The face of small, acid-soluble spore protein H from Bacillaceae posed a mixed chemical problem. Leucines and a tyrosine lay among glutamates, amides and exposed backbone, so an antibody had to cover greasy patches without stranding the polar groups beside them.

The target sequence: MRQEVIIIDIQRAQEIMNATNKINVHYRGIPVYLQEVHTNTKTATILPLDELNNEQVVDLDGLFETGP

The starting antibody Fv: VH: QVQLVQSGAEVKKPGSSVKVSCKASGGTFSSHGISWVRQAPGQGLEWMGGISISEGITNYAQKFQGRVTITADESTSTAYMELSSLRSEDTAVYYCARGTGSSTGRAFDYWGRGTLVTVSS VL: DIQMTQSPSTLSASVGDRVTITCRASEGVLFAVAWYQQKPGKAPKLLIYKASILQSGVPSRFSGSRSGTEFTLTISSLQPDDFATYYCQQHYNNRPTFGGGTKVEIK

In silico complex, binder last:
Amino acid sequence: MRQEVIIIDIQRAQEIMNATNKINVHYRGIPVYLQEVHTNTKTATILPLDELNNEQVVDLDGLFETGP
Amino acid sequence: QVQLVQSGAEVKKPGSSVKVSCKASGGTFSSHGISWVRQAPGQGLEWMGGISISEGITNYAQKFQGRVTITADESTSTAYMELSSLRSEDTAVYYCARGTGSSTGRAFDYWGRGTLVTVSS
Amino acid sequence: DIQMTQSPSTLSASVGDRVTITCRASEGVLFAVAWYQQKPGKAPKLLIYKASILQSGVPSRFSGSRSGTEFTLTISSLQPDDFATYYCQQHYNNRPTFGGGTKVEIK
């Protein structure tokens, strides 16, 4: 199966936060859960899927999504 | 210490609207989401909707879409929930709750005492 | 919306008992489940979030766990203060939903 990589800008990040379906998001190749989007700072709060207690604030430009 | 102070109990007639307020103190208002959760007598908790104050984004439960409006006023640190077209089954305690982060999809770490809204003819 | 199916609806127990309450999500929510305690006439109180992280000030006899889409709240040794109604909540998406509740009563 072919994997598509989609750059996440502010508008797309907000769509992901409001989606009714799970959207796969990665930060520097690591799968993450997108908790929050901070448009004023162009950052997001993410949670690495293998670390329940490691919430991180990262720049949006480090996030991308992969298609199903 | 964070406190959420809600407006007082209301008695309403079917077909009318109610607007409940929730004033936050003791924390950073704009860095957290505010949600509204109701509980009918003898029933469970039901999320109605919430607002991400910093983003100005509202989300509503499907059941309430079109009847509920949630707003916030940063200058007074107050959130509001307005429910229109009231029916007797809307009789419930309405809680405001603060999320652990800025989105509406967080756990709720602080709660108001609740506002009883009674809908009767 | 994601449904949270909570069981049992009512549970009778004695002081000192180990109590378990189960909540199942209708779809994947990862670890994003919280547990609340509510006493009559009071607002709910957050106990656990992210399935297993204890909220500050909550006694260590409370714990949470996850197996797939099934989440469990455990009270290792029930105390008199623990007779209450408990709710699970998914906080995975921007439309969180609650389970139906479990009333823990004195046997």

Residues are numbered sequentially along each chain, not by an antibody scheme. Antibody residues are marked heavy or light, and unmarked ones belong to the target. Every structure here was computed, as was every verdict on binding; nothing was measured. Each round made one or two swaps in the template, the best design so far, and was compared with it.

## Round 1: light F31L

Light F31, in CDR-L1, rested against L47 and L52. Swapping it for leucine left predicted binding about the same. The smaller side chain kept only L52, and the antibody shifted, with heavy E55 leaving T39 for Q14 and E36. The ring seemed dispensable, though the shift may have offset its loss. The template stayed unchanged.

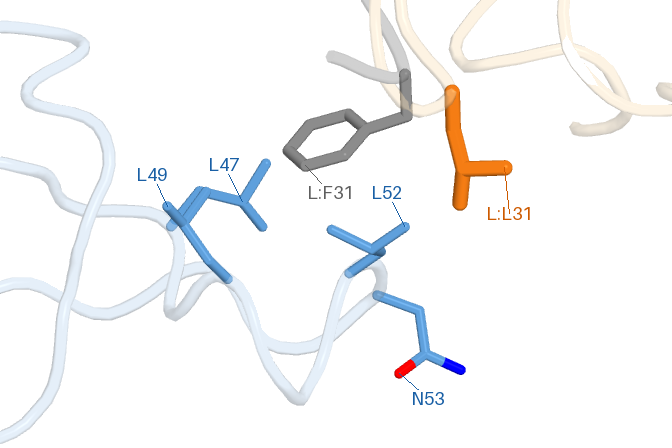
Light F31L with target L47, L49, L52 and N53; in the close-ups, the old side chain is gray, the new one orange and the target's residues blue. In every panel, a dashed line is a polar contact in that particular model; the text goes by what most predictions agree on, which may be fewer bonds.

## Round 2: light N94A

In CDR-L3, light N94 lay against M17 and hydrogen-bonded to its backbone. The alanine variant was predicted to bind more tightly and became the template.

The antibody settled into a new pose, with light A94 against N18 and A19 and a backbone-to-backbone hydrogen bond to A19. Heavy E55 moved from T39 to Q14 and N18, and heavy I57 also reached N18. A short side chain probably let the two backbones come close enough to pair.

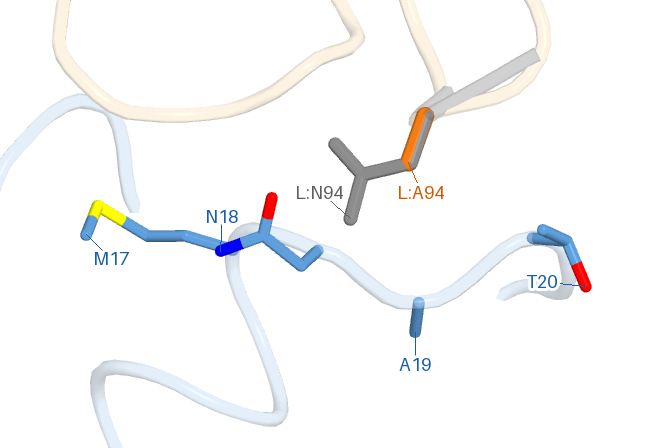
Light N94A with target M17, N18, A19 and T20, the old binder laid onto the new pose.

## Round 3: light A32M

Light A32, in CDR-L1, had no steady contact with the target. With methionine there, the modelled interaction got stronger, and the swap was kept. Light M32 reached Y33, while nearby light L30 picked up L52. Methionine's flexible, nonpolar chain suits an aromatic ring and probably filled space that alanine had left empty.

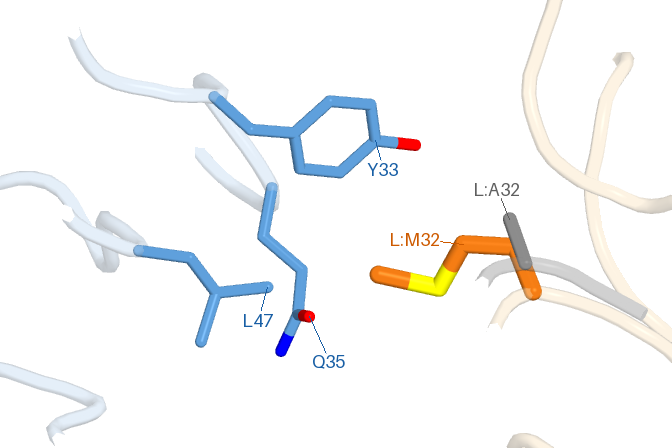
Light A32M with target Y33, Q35 and L47.

## Round 4: heavy S103F

In the current pose, heavy S103 of CDR-H3 touched M17 and hydrogen-bonded to its backbone. Phenylalanine was disfavored by the calculation. It still touched M17 but had no hydroxyl to offer, and the backbone bonds from heavy T104 to N18 and from light A94 to A19 disappeared too. The ring may have pushed the neighboring loops out of register.

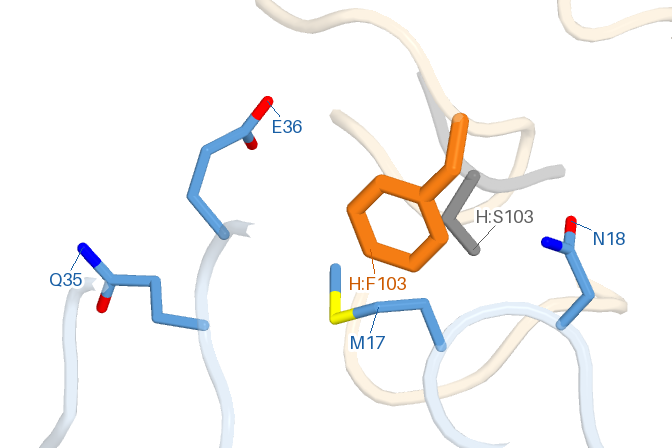
Heavy S103F with target M17, N18, Q35 and E36.

## Round 5: heavy S102N and heavy S103G

This round changed adjacent serines: heavy S102, which hydrogen-bonded to E36, and heavy S103, which held M17. The pair was predicted to bind far more weakly. The asparagine found no steady partner, and the glycine only grazed N18. Losing the polar anchors at the loop's tip was the likely cause, though the cost could not be divided between the swaps.

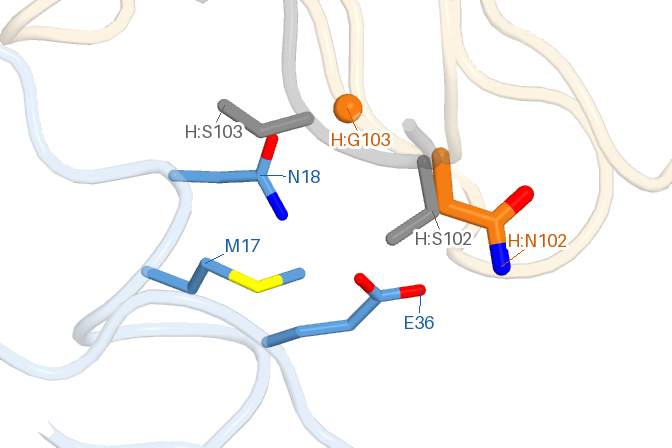
Heavy S102N and heavy S103G with target M17, N18 and E36.

## Round 6: light A94G and light R95D

Light A94 sat against N18 and A19, bonded to the latter's backbone, and light R95 lay on T20. Changing them to glycine and aspartate gave a far poorer predicted binder. No reliable pose emerged, so there were no contacts to interpret. Glycine could have loosened the loop, and a new negative charge could have suited this acidic target badly, but neither was tested alone.

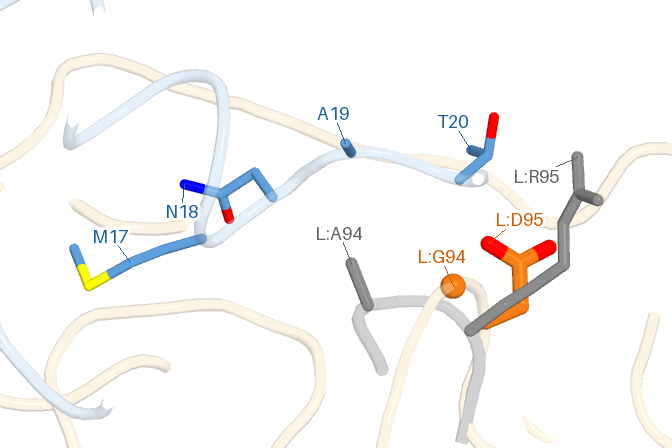
Light A94G and light R95D with target M17, N18, A19 and T20.

## Round 7: heavy S102Y

Heavy S102, the hydrogen-bond partner of E36, was next swapped alone for tyrosine. The modelled interaction got weaker. The tyrosine leaned on E36 without bonding to it, heavy S103 lost its bond to the M17 backbone, and light L30 lost L52. The ring apparently gave up polar contacts without supplying replacements.

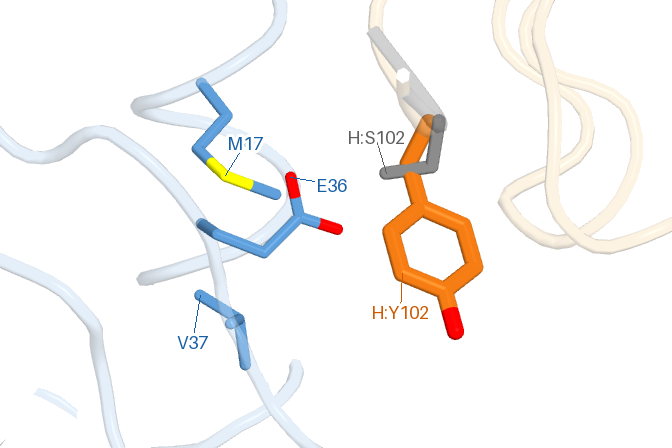
Heavy S102Y with target M17, E36 and V37.

## Round 8: heavy S52A and light A94L

Heavy S52, in CDR-H2, only brushed N18, whereas light A94 lay against N18 and A19 with its backbone paired to A19. Alanine at the first position and leucine at the second were strongly disfavored by the calculation.

Heavy A52 had no steady contact, and light L94 touched M17 and N18 without the A19 bond. The pose shifted, returning heavy E55 to T39, as in the starting design. Leucine's bulk plausibly undid the close approach, although the heavy-chain swap may have contributed.

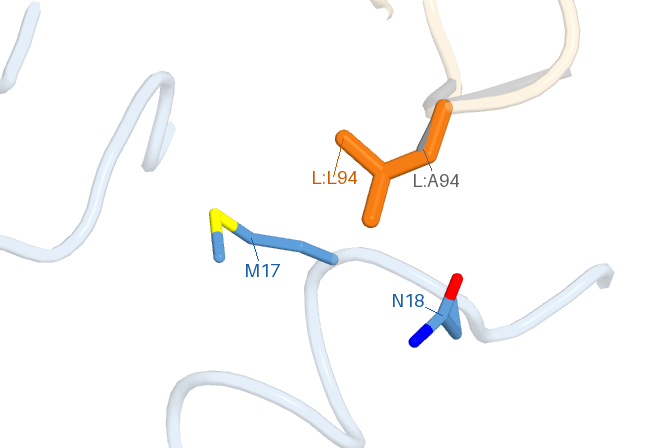
Light A94L with target M17 and N18, the old binder laid onto the new pose.

## Round 9: heavy E55S and light L30Y

Heavy E55, in CDR-H2, touched Q14 and hydrogen-bonded to N18, but also sat near the like charge of E36. Light L30, in CDR-L1, contacted Y33, L49 and L52. With serine and tyrosine in their respective places, the design was predicted to bind better and became the template.

Heavy S55 kept Q14, and light Y30 kept only L49. Heavy I57 gained Q14 and E15, while heavy R106 lost its salt bridge to E36 and gained a hydrogen bond to Y33. Relief of charge repulsion was a plausible reason, but the gain belonged to the pair.

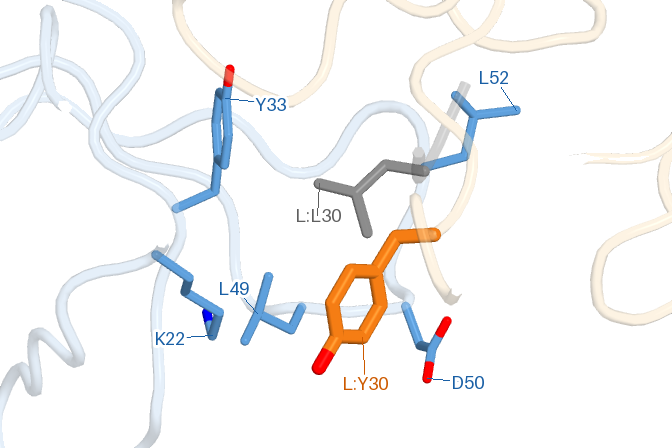
Light L30Y with target K22, Y33, L49, D50 and L52.

## Round 10: light A94V

Light A94, still against N18 and backbone-bonded to A19, was swapped for valine. This modest enlargement was predicted to bind far worse. Valine touched N18, A19 and T20, but the A19 bond was gone, and light N93 and light R95 both lost their hold on T20. Its branched side chain probably propped the loop away from the target's backbone.

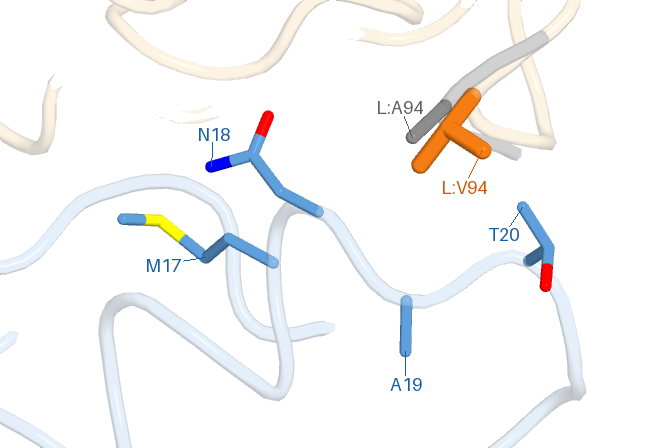
Light A94V with target M17, N18, A19 and T20.

## Round 11: heavy S102R

In this template, heavy S102 bonded to E36 through both backbone and side chain. Arginine made little difference to predicted binding and was not kept. It retained the backbone bond to E36 and added bonds to N18, T39 and the V37 backbone. Meanwhile, heavy R106 stopped packing against Y33 and Q35, and heavy I57 lost Q14. Unlike tyrosine, arginine found new polar partners, which seemed to balance the losses.

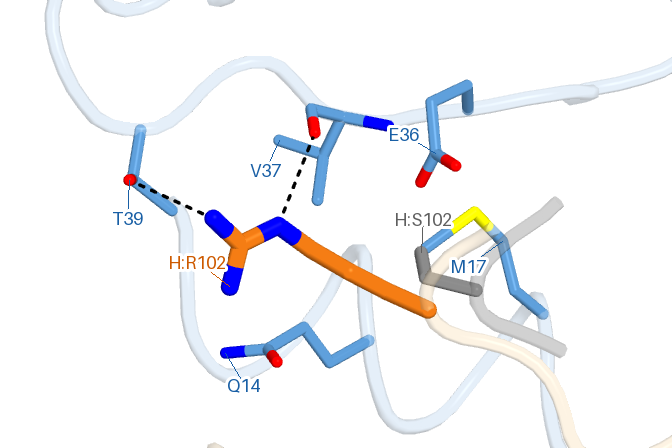
Heavy S102R with target Q14, M17, E36, V37 and T39.

## Round 12: heavy S103Y

Tyrosine took the place of heavy S103, which touched M17 and bonded to its backbone. The modelled interaction got much weaker. The ring spread over M17, N18 and E36, but its distant hydroxyl did not restore the M17 bond. Heavy T104 lost its bond to N18, and heavy I57 left Q14 and E15. As with phenylalanine, bulk here seemed to displace the neighbors.

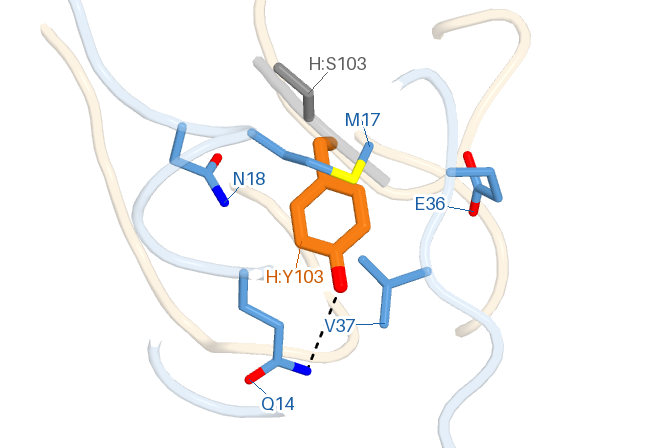
Heavy S103Y with target Q14, M17, N18, E36 and V37.

## Round 13: light Y30H

Light Y30, resting on L49, was changed to histidine. The calculation had no real preference, so tyrosine stayed. Histidine kept L49 and added a hydrogen bond to D50. That bond may have been worth little because water could satisfy the same groups.

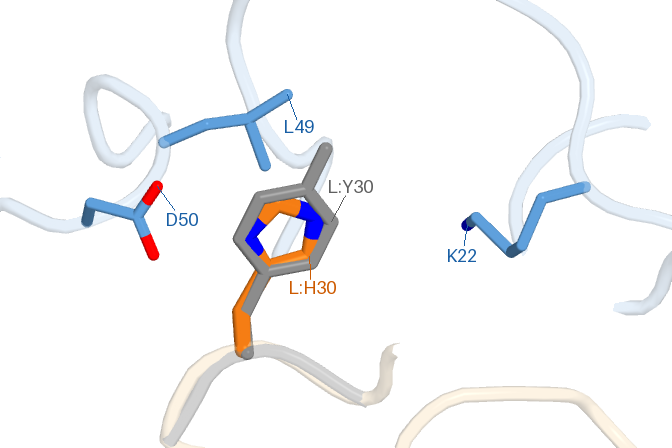
Light Y30H with target K22, L49 and D50.

## Round 14: heavy N59G and heavy T104R

Both residues held N18: heavy N59, in CDR-H2, bonded to its backbone, and heavy T104, in CDR-H3, bonded to it through its own backbone. The glycine and arginine variant was a much poorer predicted binder. Glycine lost steady contact, while arginine kept the existing bond and added others to N18. The missing asparagine or the cost of accommodating arginine could have been responsible; the contacts did not settle which.

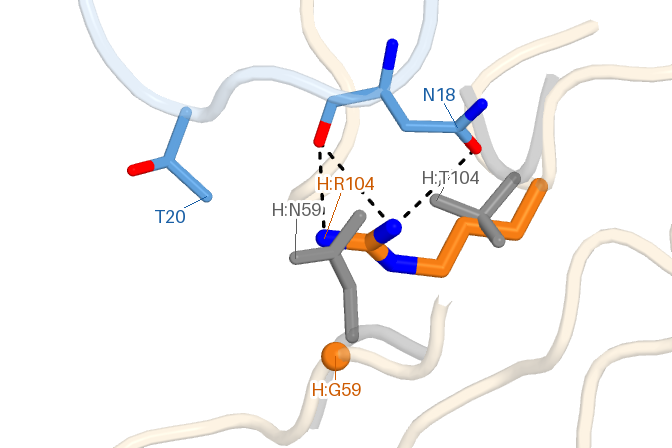
Heavy T104R and heavy N59G with target N18 and T20.

## Round 15: heavy S54T

Heavy S54, in CDR-H2, made only glancing contact with Q14. Predicted binding held level with threonine, and the template was unchanged. The new residue also just skimmed Q14, so its extra methyl group apparently had little to act on.

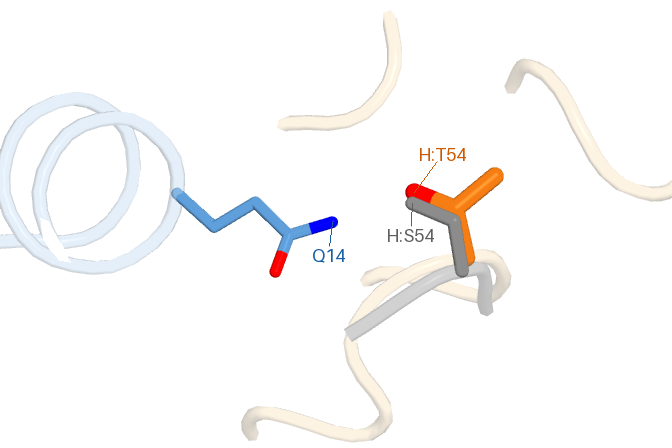
Heavy S54T with target Q14.

## Round 16: heavy S54H

The same serine, at the fringe of Q14, was then swapped for histidine. The modelled interaction was again about as strong, and serine stayed. Histidine brushed Q14 and T39, while heavy R106 lost its packing against Q35. The position seemed too peripheral for either replacement to matter much.

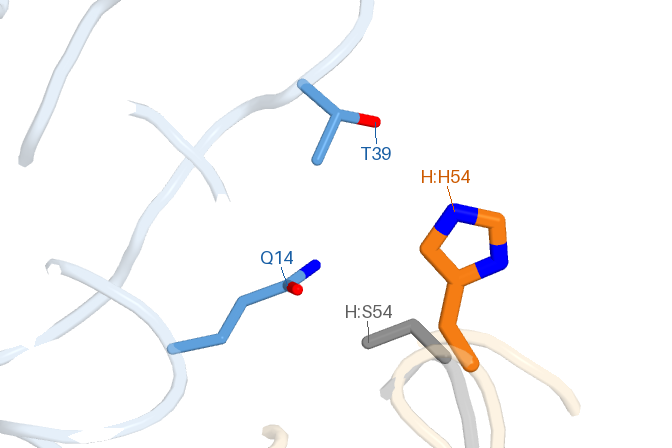
Heavy S54H with target Q14 and T39.

## Round 17: heavy S103H and light F31M

Heavy S103 held M17 and its backbone, and light F31 covered L47, E51 and L52. Histidine and methionine, respectively, were together predicted to bind more weakly. Heavy H103 touched M17 and N18 without the hydrogen bond, light M31 kept only L52, and heavy R106 lost its bond to the L34 backbone. Earlier rounds made the ring at heavy 103 the likelier culprit, but the swaps were not separated.

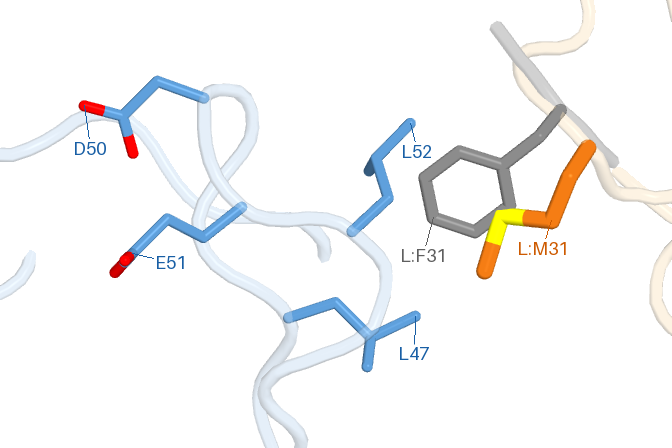
Light F31M with target L47, D50, E51 and L52.

## Round 18: light A94F

Phenylalanine replaced light A94 at its contact with N18 and A19. The calculation strongly disfavored it and found no trustworthy pose. With no contacts to inspect, the reason remained an inference: a site that had not accommodated valine probably had no room for a ring.

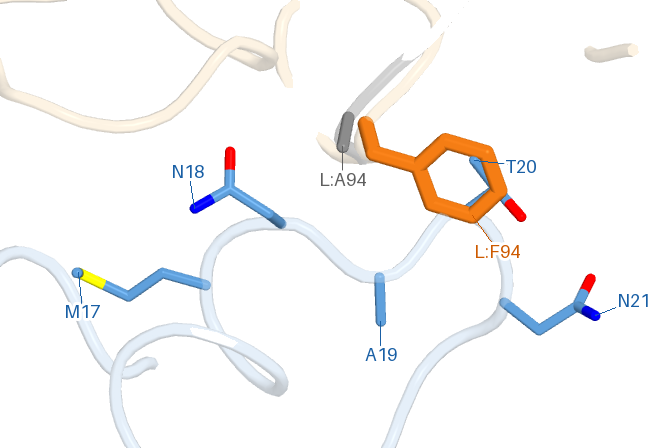
Light A94F with target M17, N18, A19, T20 and N21, the variant laid onto the earlier design's pose.

## What the target wants

The best design was the template from round 9, carrying light N94A, light A32M, light L30Y and heavy E55S. It was predicted to bind far better than the start, with moderate confidence in the modelled interface.

Its sequence: VH: QVQLVQSGAEVKKPGSSVKVSCKASGGTFSSHGISWVRQAPGQGLEWMGGISISSGITNYAQKFQGRVTITADESTSTAYMELSSLRSEDTAVYYCARGTGSSTGRAFDYWGRGTLVTVSS VL: DIQMTQSPSTLSASVGDRVTITCRASEGVYFMVAWYQQKPGKAPKLLIYKASILQSGVPSRFSGSRSGTEFTLTISSLQPDDFATYYCQQHYNARPTFGGGTKVEIK

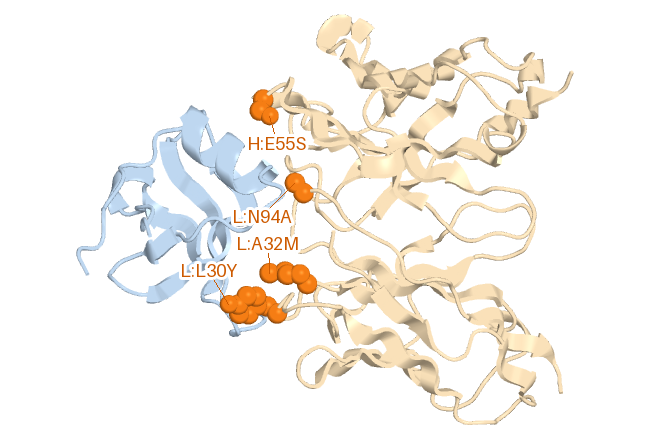
The whole final complex, with the target pale blue, the binder pale orange and the side chains that differ from the start as orange spheres.

The predictions favored a close fit along the target's backbone from M17 to T20. That meant alanine at light 94 and serine at heavy 103, supported by heavy N59 and heavy T104 at N18 and by light N93 and light R95 at T20. Beside E36, they favored a hydrogen-bonding residue at heavy 102, where serine and arginine did comparably and tyrosine did worse.

Around Y33, L47, L49 and L52, the calculation favored hydrophobic cover, notably methionine at light 32 alongside light F31 and light Y92. Heavy R106 bonded to the strand from Y33 to Q35, and light K50 paired with the target's E55. Light 30, light 31 and heavy 54 tolerated some variation.

The predictions argued against branched or bulky residues at light 94, rings at heavy 103 and, more tentatively, an acid at heavy 55 near E36. On this surface, they favored added size where it filled a gap and left the backbone hydrogen bonds intact.